# Mutating a minibinder against shikimate kinase

The target is shikimate kinase from *Oleidesulfovibrio alaskensis*: MERIFLIGARASGKTTAGRILAEKLGWRCADTDEMVQRRAGCSIADMVARDGWPVFREAEAGALQAACALTRVVVSTGGGMVLRADNRAALREGGIVFYLCAPAAVLASRLVLDPVVSQRPSLTGGNPAAEIAAVLAERDTLYRETAHHVVDACQPAAAVAGQMLRLLAAAG

The starting binder has 69 residues: MFRRLVRRYERRVRRGEESLSDLVQRVALALVEEMGEEGKELAKEFSELADRDPEAFVKAFKEFAKKRQ

Predicted structure:
């Protein structure tokens, strides 16, 4: 077991739960959106505004390939990572995949309470709550098909990390 | 561009802001982008070395960066 990938929509708590899980395992943390931004020297919002979504999606795929080269790492991925079939295959082949799943209403409430979580570009340019519902309508099947495990992201982040840790131990 | 990663890391170390994990991740992405599958294999070797012996990793990457411009 060398890599764990976290997938799911914005506000599902991937980064926080991933950090806690990594601490419990003594592993490193990575975030593919942060990798893209650090490499580009600009925000994803700036990249998309300047160069378009396809350029970002290529950079995102490259970040996933780089993450697949890391060892003993918990990797949080962007909400759109699962849109490309190559990325879905890389995730399943590269490690154990957890889908942090919550209803749209729960995710929307988290964005309202924590504006920092919403710094990434809008996918639709609209209301964040409506955007999350649209994202889940489009992507939930892709998340479920890609994941080895689905976990309840309605729980606090520590409980989510604990559930993942228990599932890893049972598989092992 | 690998030399820029070395300079950035050295600057952050001087400021007490170093992160080995950050360097490893930046190195992996640069290798994959610049060298494809060969870069991915090398990135894995660097990541494993960083886990075992952080100082050896930094030294090895600095030597690699000198050769590649």
């Amino acid at each position: 077991m060398e890599r764990i990938f976290l997938i799911g929509a914005r506000a599902s708590g991937k980064t926080t739960a991933g950090r806690i899980l990594a601490e419990k395992l003594g592993w490193r943390c990575a975030d593919t959106d942060e990798m893209v931004q650090r490499r580009a020297g600009c925000s994803i919002a700036d990249m998309v505004a300047r160069d378009g979504w396809p350029v970002f999606r290529e950079a995102e795929a490259g970040a996933l390939q780089a993450a697949c080269a890391l060892t003993r790492v918990v990797v949080s991925t962007g909400g759109g990572m699962v849109l490309r079939a190559d990325n879905r295959a890389a995730l399943r082949e590269g490690g154990i995949v957890f889908y942090l799943c919550a209803p749209a209403a729960v995710l929307a409430s988290r964005l309202v309470l924590d504006p920092v979580v919403s710094q990434r570009p809008s996918l639709t340019g609209g209301n964040p709550a409506a955007e999350i519902a649209a994202v889940l309508a489009e992507r939930d099947t892709l998340y479920r098909e890609t994941a080895h495990h689905v976990v309840d992201a309605c729980q606090p982040a520590a409980a989510v990390a604990g559930q993942m840790l228990r599932l890893l131990a049972a598989a092992g | 561009m690998f030399r820029r990663l070395v300079r950035r890391y050295e600057r952050r170390v001087r400021r007490g802001e170093e992160s080995l994990s950050d360097l490893v991740q930046r190195v992996a992405l640069a290798l994959v982008e610049e060298m494809g599958e060969e870069g991915k294999e090398l990135a894995k070797e660097f990541s494993e070395l960083a886990d075992r012996d952080p100082e050896a990793f930094v030294k090895a990457f600095k030597e690699f960066a000198k050769k590649r411009q």

The binder's second and third helices lie across a largely nonpolar patch formed by target Ala30, Met35, Ala66 and Leu70, bordered by positively charged target Arg28, Arg38, Arg39 and Arg72. All structures and effects on binding reported here come from computation, not experiment.

Each candidate is made from, and compared with, the best design so far, called the incumbent. Residues belong to the binder unless identified as the target's.

## Candidate 1: L20G, E34H and K44N

Leu20 has no stable target contact, Glu34 pairs with target Arg39, and Lys44 pairs with target Glu2 while resting against target Thr71. The mutations are predicted to weaken binding greatly. Both salt bridges disappear, although Asn44 hydrogen-bonds to the backbone of target Ala69. Glycine may also destabilize helix 2, but these effects cannot be separated.

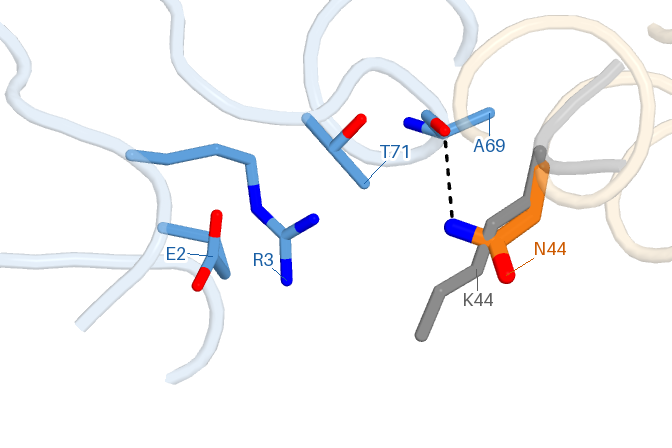
K44N near target Glu2, Ala69 and Thr71, with the old side chain gray, the new one orange and target residues blue. Each close-up shows one of several predicted models, with close polar atoms joined by dashes; only those that persist from model to model count as bonds in the text.

## Candidate 2: Q25I

Gln25, in helix 2, touches target Ala30 and hydrogen-bonds to target Arg38 and the backbone of target Cys29. Isoleucine is predicted to strengthen binding, and this candidate becomes the incumbent. Ile25 lies against target Met35, while Val24 and Ala28 gain contacts with target Arg28 and Leu70, respectively. Nonpolar packing apparently outweighs the lost hydrogen bonds in this background.

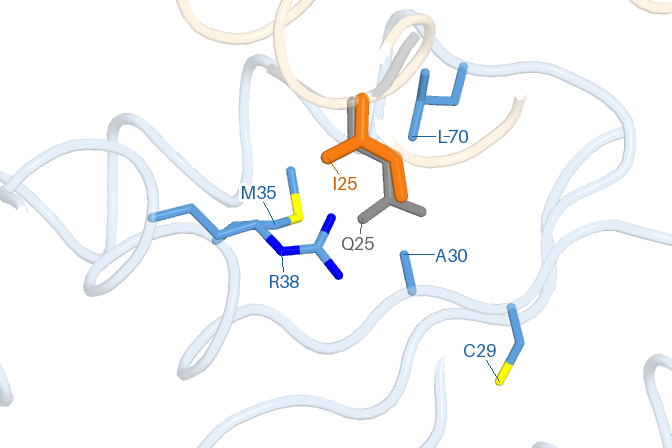
Q25I with target Cys29, Ala30, Met35 and Arg38.

## Candidate 3: D22Q, A28L and K44E

Asp22 and Lys44 form salt bridges with target Arg38 and Glu2, respectively, and Ala28 touches target Leu70. The combination is predicted to be highly deleterious. The binder cannot be placed reliably, so lost charge pairing and crowding at position 28 are only possible explanations.

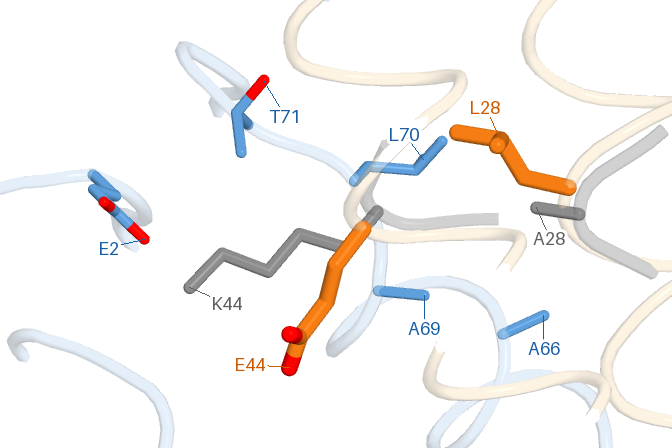
A28L and K44E overlaid on the incumbent's pose, near target Glu2 and Leu70.

## Candidate 4: R26D

Arg26, in helix 2, lies against target Arg38, bringing two positive charges together. Aspartate is expected to enhance affinity and is carried forward. Asp26 still touches that arginine and now forms a salt bridge with it, probably turning repulsion into attraction.

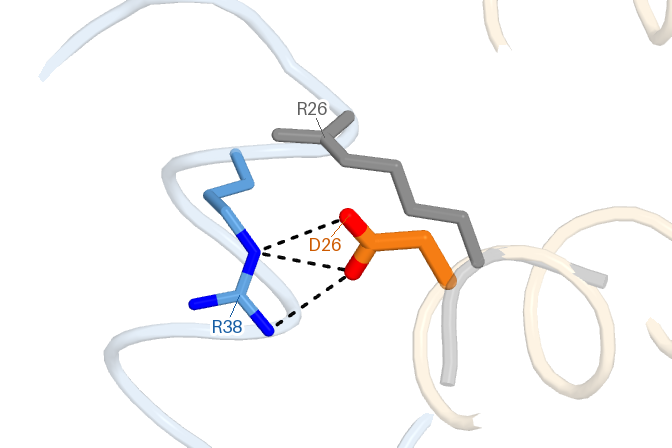
R26D beside target Arg38.

## Candidate 5: A30K, K40E and D51T

Binder Ala30 grazes target Arg39, Lys40 hydrogen-bonds to target Gln65, and Asp51 engages target Arg28 and Thr71. These mutations are predicted to be very harmful. Lys30 brings positive charge near target Arg39, and Glu40 loses the hydrogen bond. Thr51 touches target Arg72 but replaces the salt bridge to target Arg28 with a hydrogen bond. Poorer charge matching is a plausible shared cause.

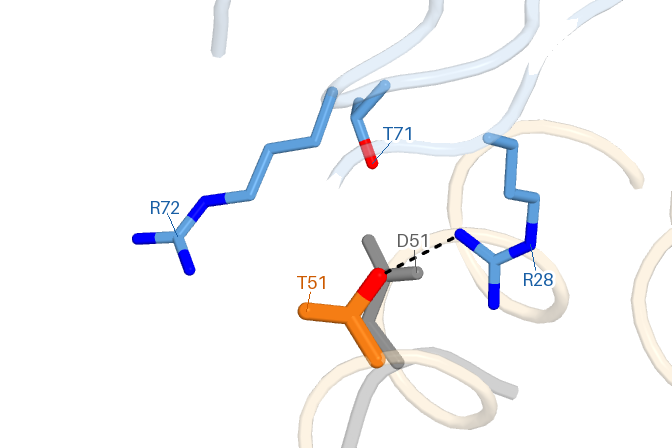
D51T with target Arg28, Thr71 and Arg72.

## Candidate 6: K44R

In the incumbent, Lys44 of helix 3 only brushes target Ala69. Arginine is predicted to be neutral and is not adopted. It stays peripheral, skimming target Cys68 and Ala69, and a new hydrogen bond from Ser21 to target Arg28 brings no evident benefit.

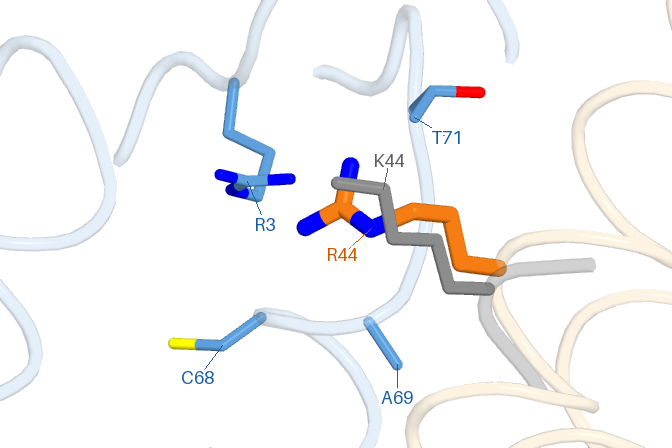
K44R near target Cys68 and Ala69.

## Candidate 7: R3L

Arg3, in helix 1, makes no lasting target contact. Leucine is predicted to be harmless, and the incumbent stands. Leu3 is likewise off the interface. Target Arg38 exchanges a salt bridge with Asp22 for one with Glu18, among shifts that may roughly cancel.

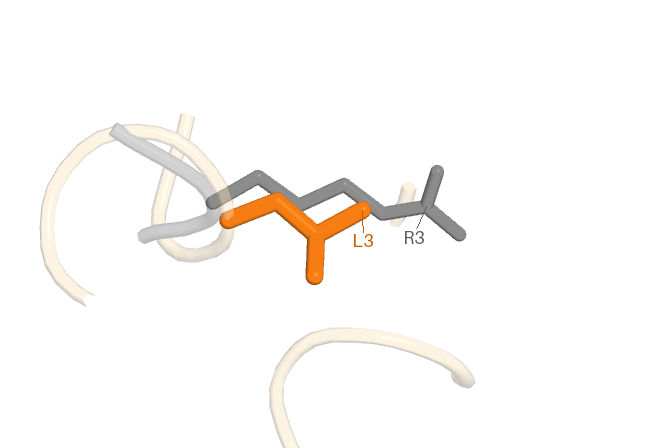
R3L, with no target residue close enough to draw.

## Candidate 8: K40H

Lys40, in helix 3, donates a hydrogen bond to target Gln65. Histidine is expected to leave affinity about the same and is not retained. His40 rests on target Ala69 instead, suggesting that the hydrogen bond is replaceable.

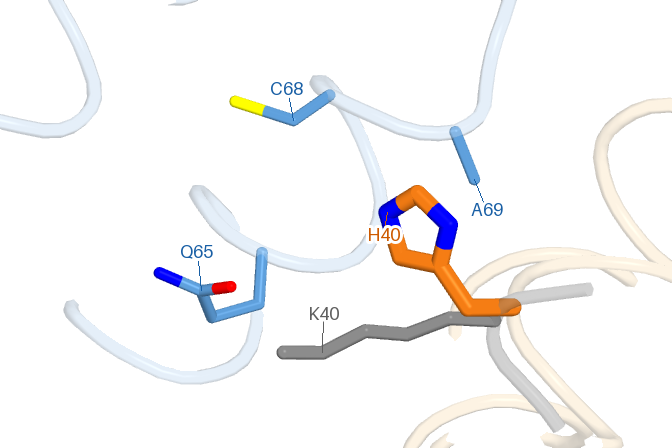
K40H with target Gln65, Cys68 and Ala69.

## Candidate 9: M1D, A28Y and A50D

Met1 and Ala50 lightly touch target Arg39 and Arg28, respectively, while Ala28 sits against target Leu70. The set is predicted to weaken binding sharply. No dependable model of the complex emerges. Tyrosine may be too large for position 28, but either aspartate could contribute.

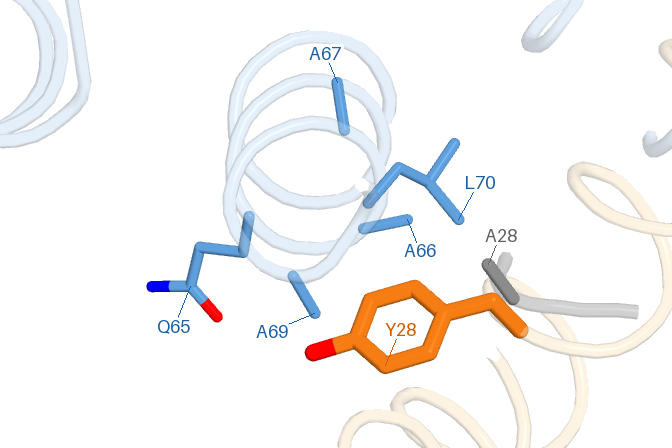
A28Y near target Ala66, Ala69 and Leu70.

## Candidate 10: A28M, K40L and S47D

Ala28 and Ser47 both touch target Leu70, while Lys40 and Ser47 hydrogen-bond to target Gln65 and Thr71, respectively. The mutations are expected to reduce affinity greatly. Leu40 loses its hydrogen bond, but Met28 and Asp47 preserve the old contacts, and Asp47 adds a salt bridge to target Arg28. Elsewhere, Asp22, Val24 and Asp26 lose contacts, perhaps because methionine displaces helix 2.

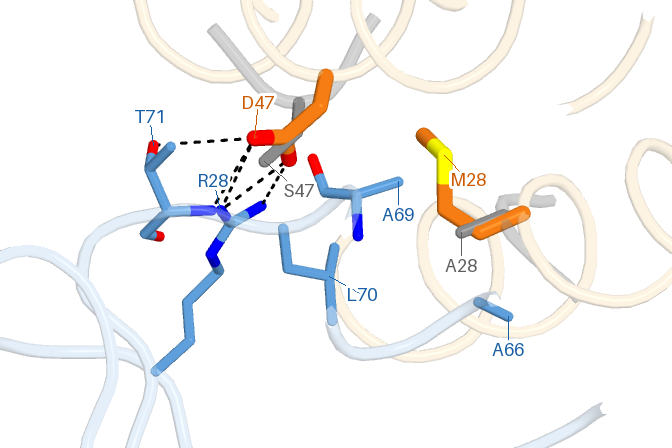
S47D and A28M with target Arg28, Leu70 and Thr71.

## Candidate 11: S21F, I25E and A28W

Along helix 2, Ser21 skims target Arg28 and Cys29, Ile25 covers target Ala30 and Met35, and Ala28 meets target Leu70. The combination is predicted to be severely deleterious. Its docking is too uncertain to assign contacts, but two bulky rings and a charge facing the nonpolar patch could all interfere.

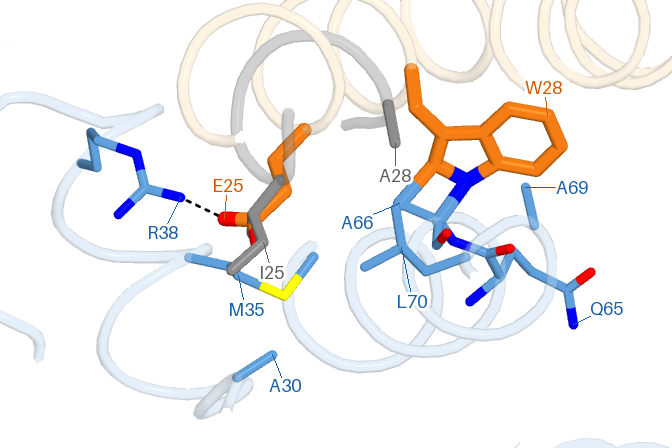
I25E and A28W near target Ala30, Met35 and Leu70.

## Candidate 12: D51E

Asp51, in helix 3, pairs with target Arg28 and hydrogen-bonds to target Thr71. Glutamate is predicted to be neutral, so aspartate stays. The longer side chain bridges both target Arg28 and Arg72, but positions 47 and 51 each lose a hydrogen bond to target Thr71, possibly offsetting the gain.

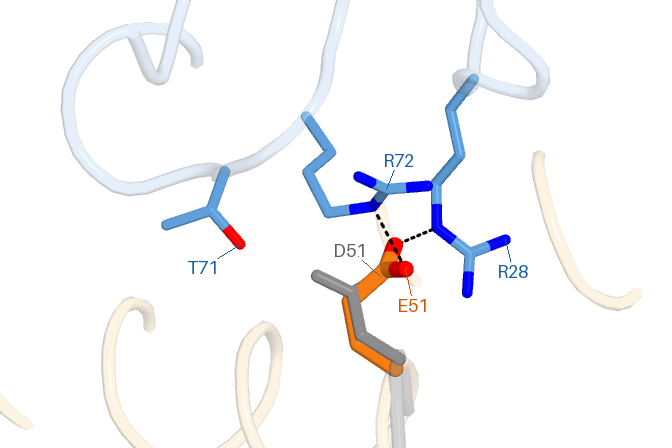
D51E with target Arg28, Thr71 and Arg72.

## Candidate 13: A30S

Binder Ala30, in helix 2, makes glancing contact with target Arg39. Serine is predicted to be harmless but is not kept. It remains marginal to the interface, which may explain the tolerance, although Glu33 loses its salt bridge to that arginine.

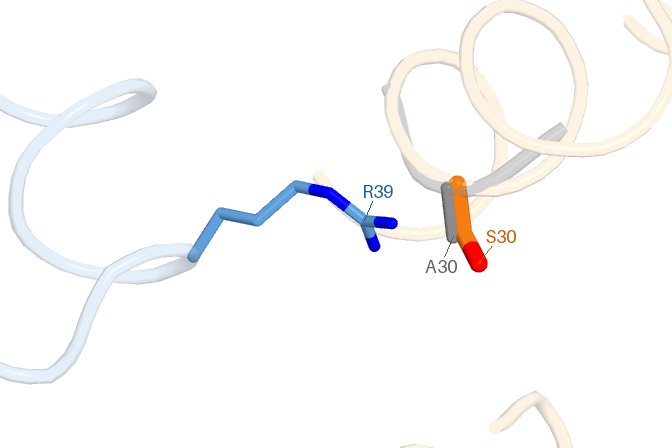
A30S beside target Arg39.

## Candidate 14: R3L, V27A and K44R

Arg3 and Val27 lack persistent target contacts, and Lys44 just reaches target Ala69. Together the mutations are predicted to be beneficial, and all three enter the incumbent. Their own contacts are unchanged. Ser21 gains a hydrogen bond to target Arg28, but it also did so with R3L and K44R individually, both predicted to be neutral. This points to V27A, alone or in combination, although the contacts do not explain the gain.

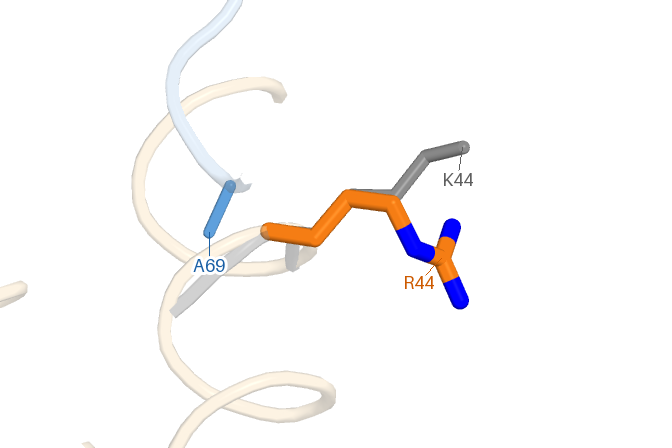
K44R beside target Ala69.

## Candidate 15: S47Y

Ser47, in helix 3, touches target Leu70 and hydrogen-bonds to the backbone and side chain of target Thr71. Tyrosine is predicted to be harmful. It adds contacts with target Arg28 and the backbone of target Arg72, but positions 47 and 51 lose their hydrogen bonds to the target Thr71 side chain, and Val24 leaves target Arg28. The ring probably disrupts a closely fitted network.

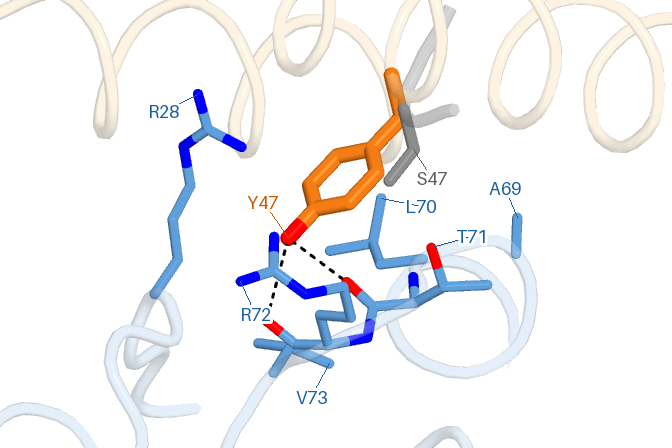
S47Y with target Arg28, Leu70, Thr71 and Arg72.

## Candidate 16: S21A

Ser21 hydrogen-bonds to target Arg28. Removing its hydroxyl is predicted to be neutral, leaving the incumbent in place. Ala21 rests against the arginine, which gains a hydrogen bond to Ser47 and loses one to the Ala50 backbone. This target residue seems able to change partners at little cost.

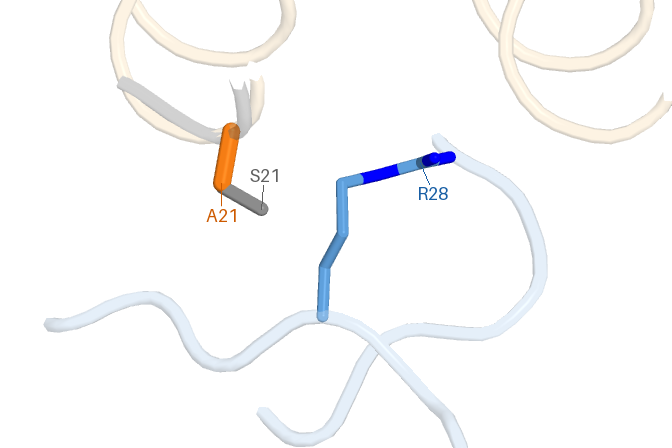
S21A beside target Arg28.

## Candidate 17: I25Q

Ile25 contacts target Ala30 and Met35. Restoring glutamine is expected to make little difference to affinity, so isoleucine remains. Gln25 keeps both contacts and hydrogen-bonds to target Arg38 and the backbone of target Cys29 and Asp31. Unlike the starting glutamine, it reaches target Met35, which may explain why isoleucine's earlier advantage disappears.

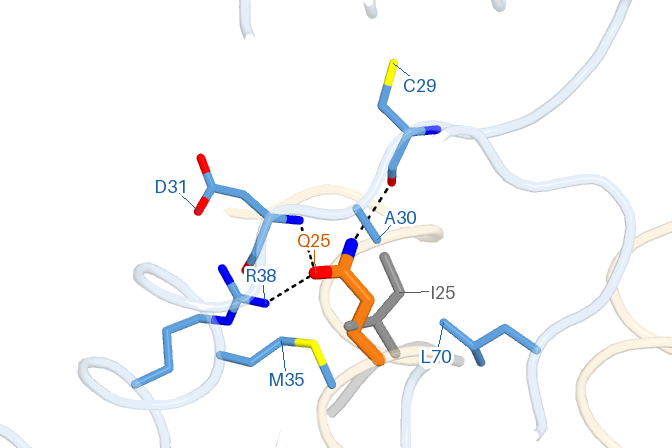
I25Q with target Cys29, Ala30, Asp31, Met35 and Arg38.

## Candidate 18: S21E, D26R and D51Q

Ser21 hydrogen-bonds to target Arg28, while Asp26 and Asp51 pair with target Arg38 and Arg28, respectively. The mutations are predicted to weaken binding greatly. Glu21 gains a salt bridge to target Arg28, but Gln51 loses one, and Arg26 again confronts target Arg38. Val24, Ile25 and Ala28 also lose contacts. Repulsion and looser packing probably both contribute.

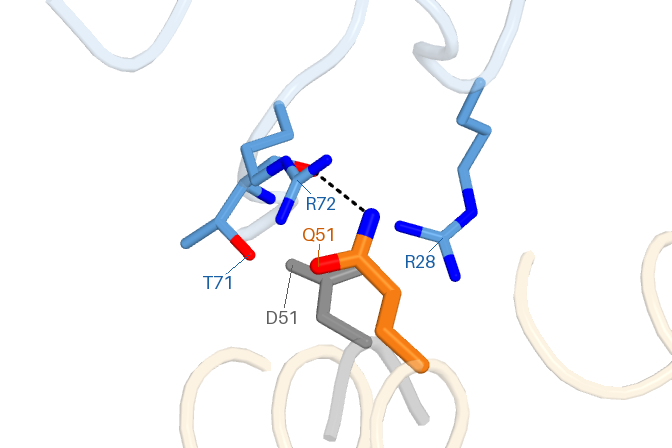
D51Q with target Arg28, Thr71 and Arg72.

## The final design and what the target favors

Candidate 14 is the best overall. With R3L, Q25I, R26D, V27A and K44R, it is predicted to bind far more strongly than the starting binder.

Its sequence is: MFLRLVRRYERRVRRGEESLSDLVIDAALALVEEMGEEGKELAREFSELADRDPEAFVKAFKEFAKKRQ

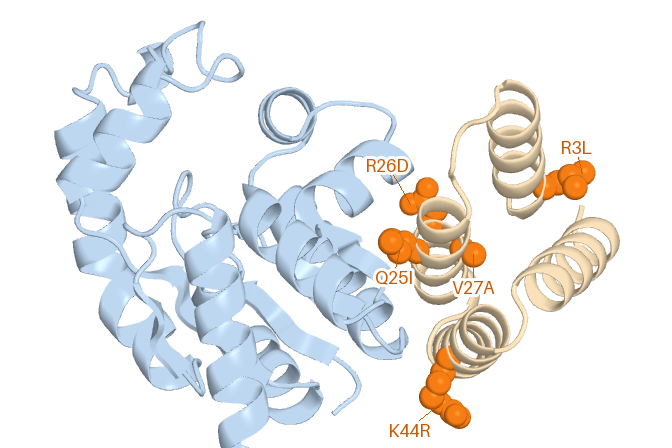
The final complex, with the target pale blue, the binder pale orange and mutated side chains as orange spheres.

The predictions favor a nonpolar center with an acidic border. Ile25, Ala28, Leu29 and Val32 cover target Ala30, Met35, Ala66 and Leu70, with glutamine also acceptable at position 25 in the final background. Around them, Asp22 and Asp26 pair with target Arg38, Glu33 and Glu34 with target Arg39, and aspartate or glutamate at position 51 with target Arg28. Position 26 gives the clearest evidence for choosing an acid. At position 47, a small hydrogen-bonding serine suits target Thr71, while positions 21, 40 and 44 tolerate the single substitutions tried.

The predictions argue against placing positive charges opposite the target's arginines, removing the acids that pair with them, or putting a large ring at position 47. They also favor keeping position 28 small, although its larger replacements were only tried alongside other mutations.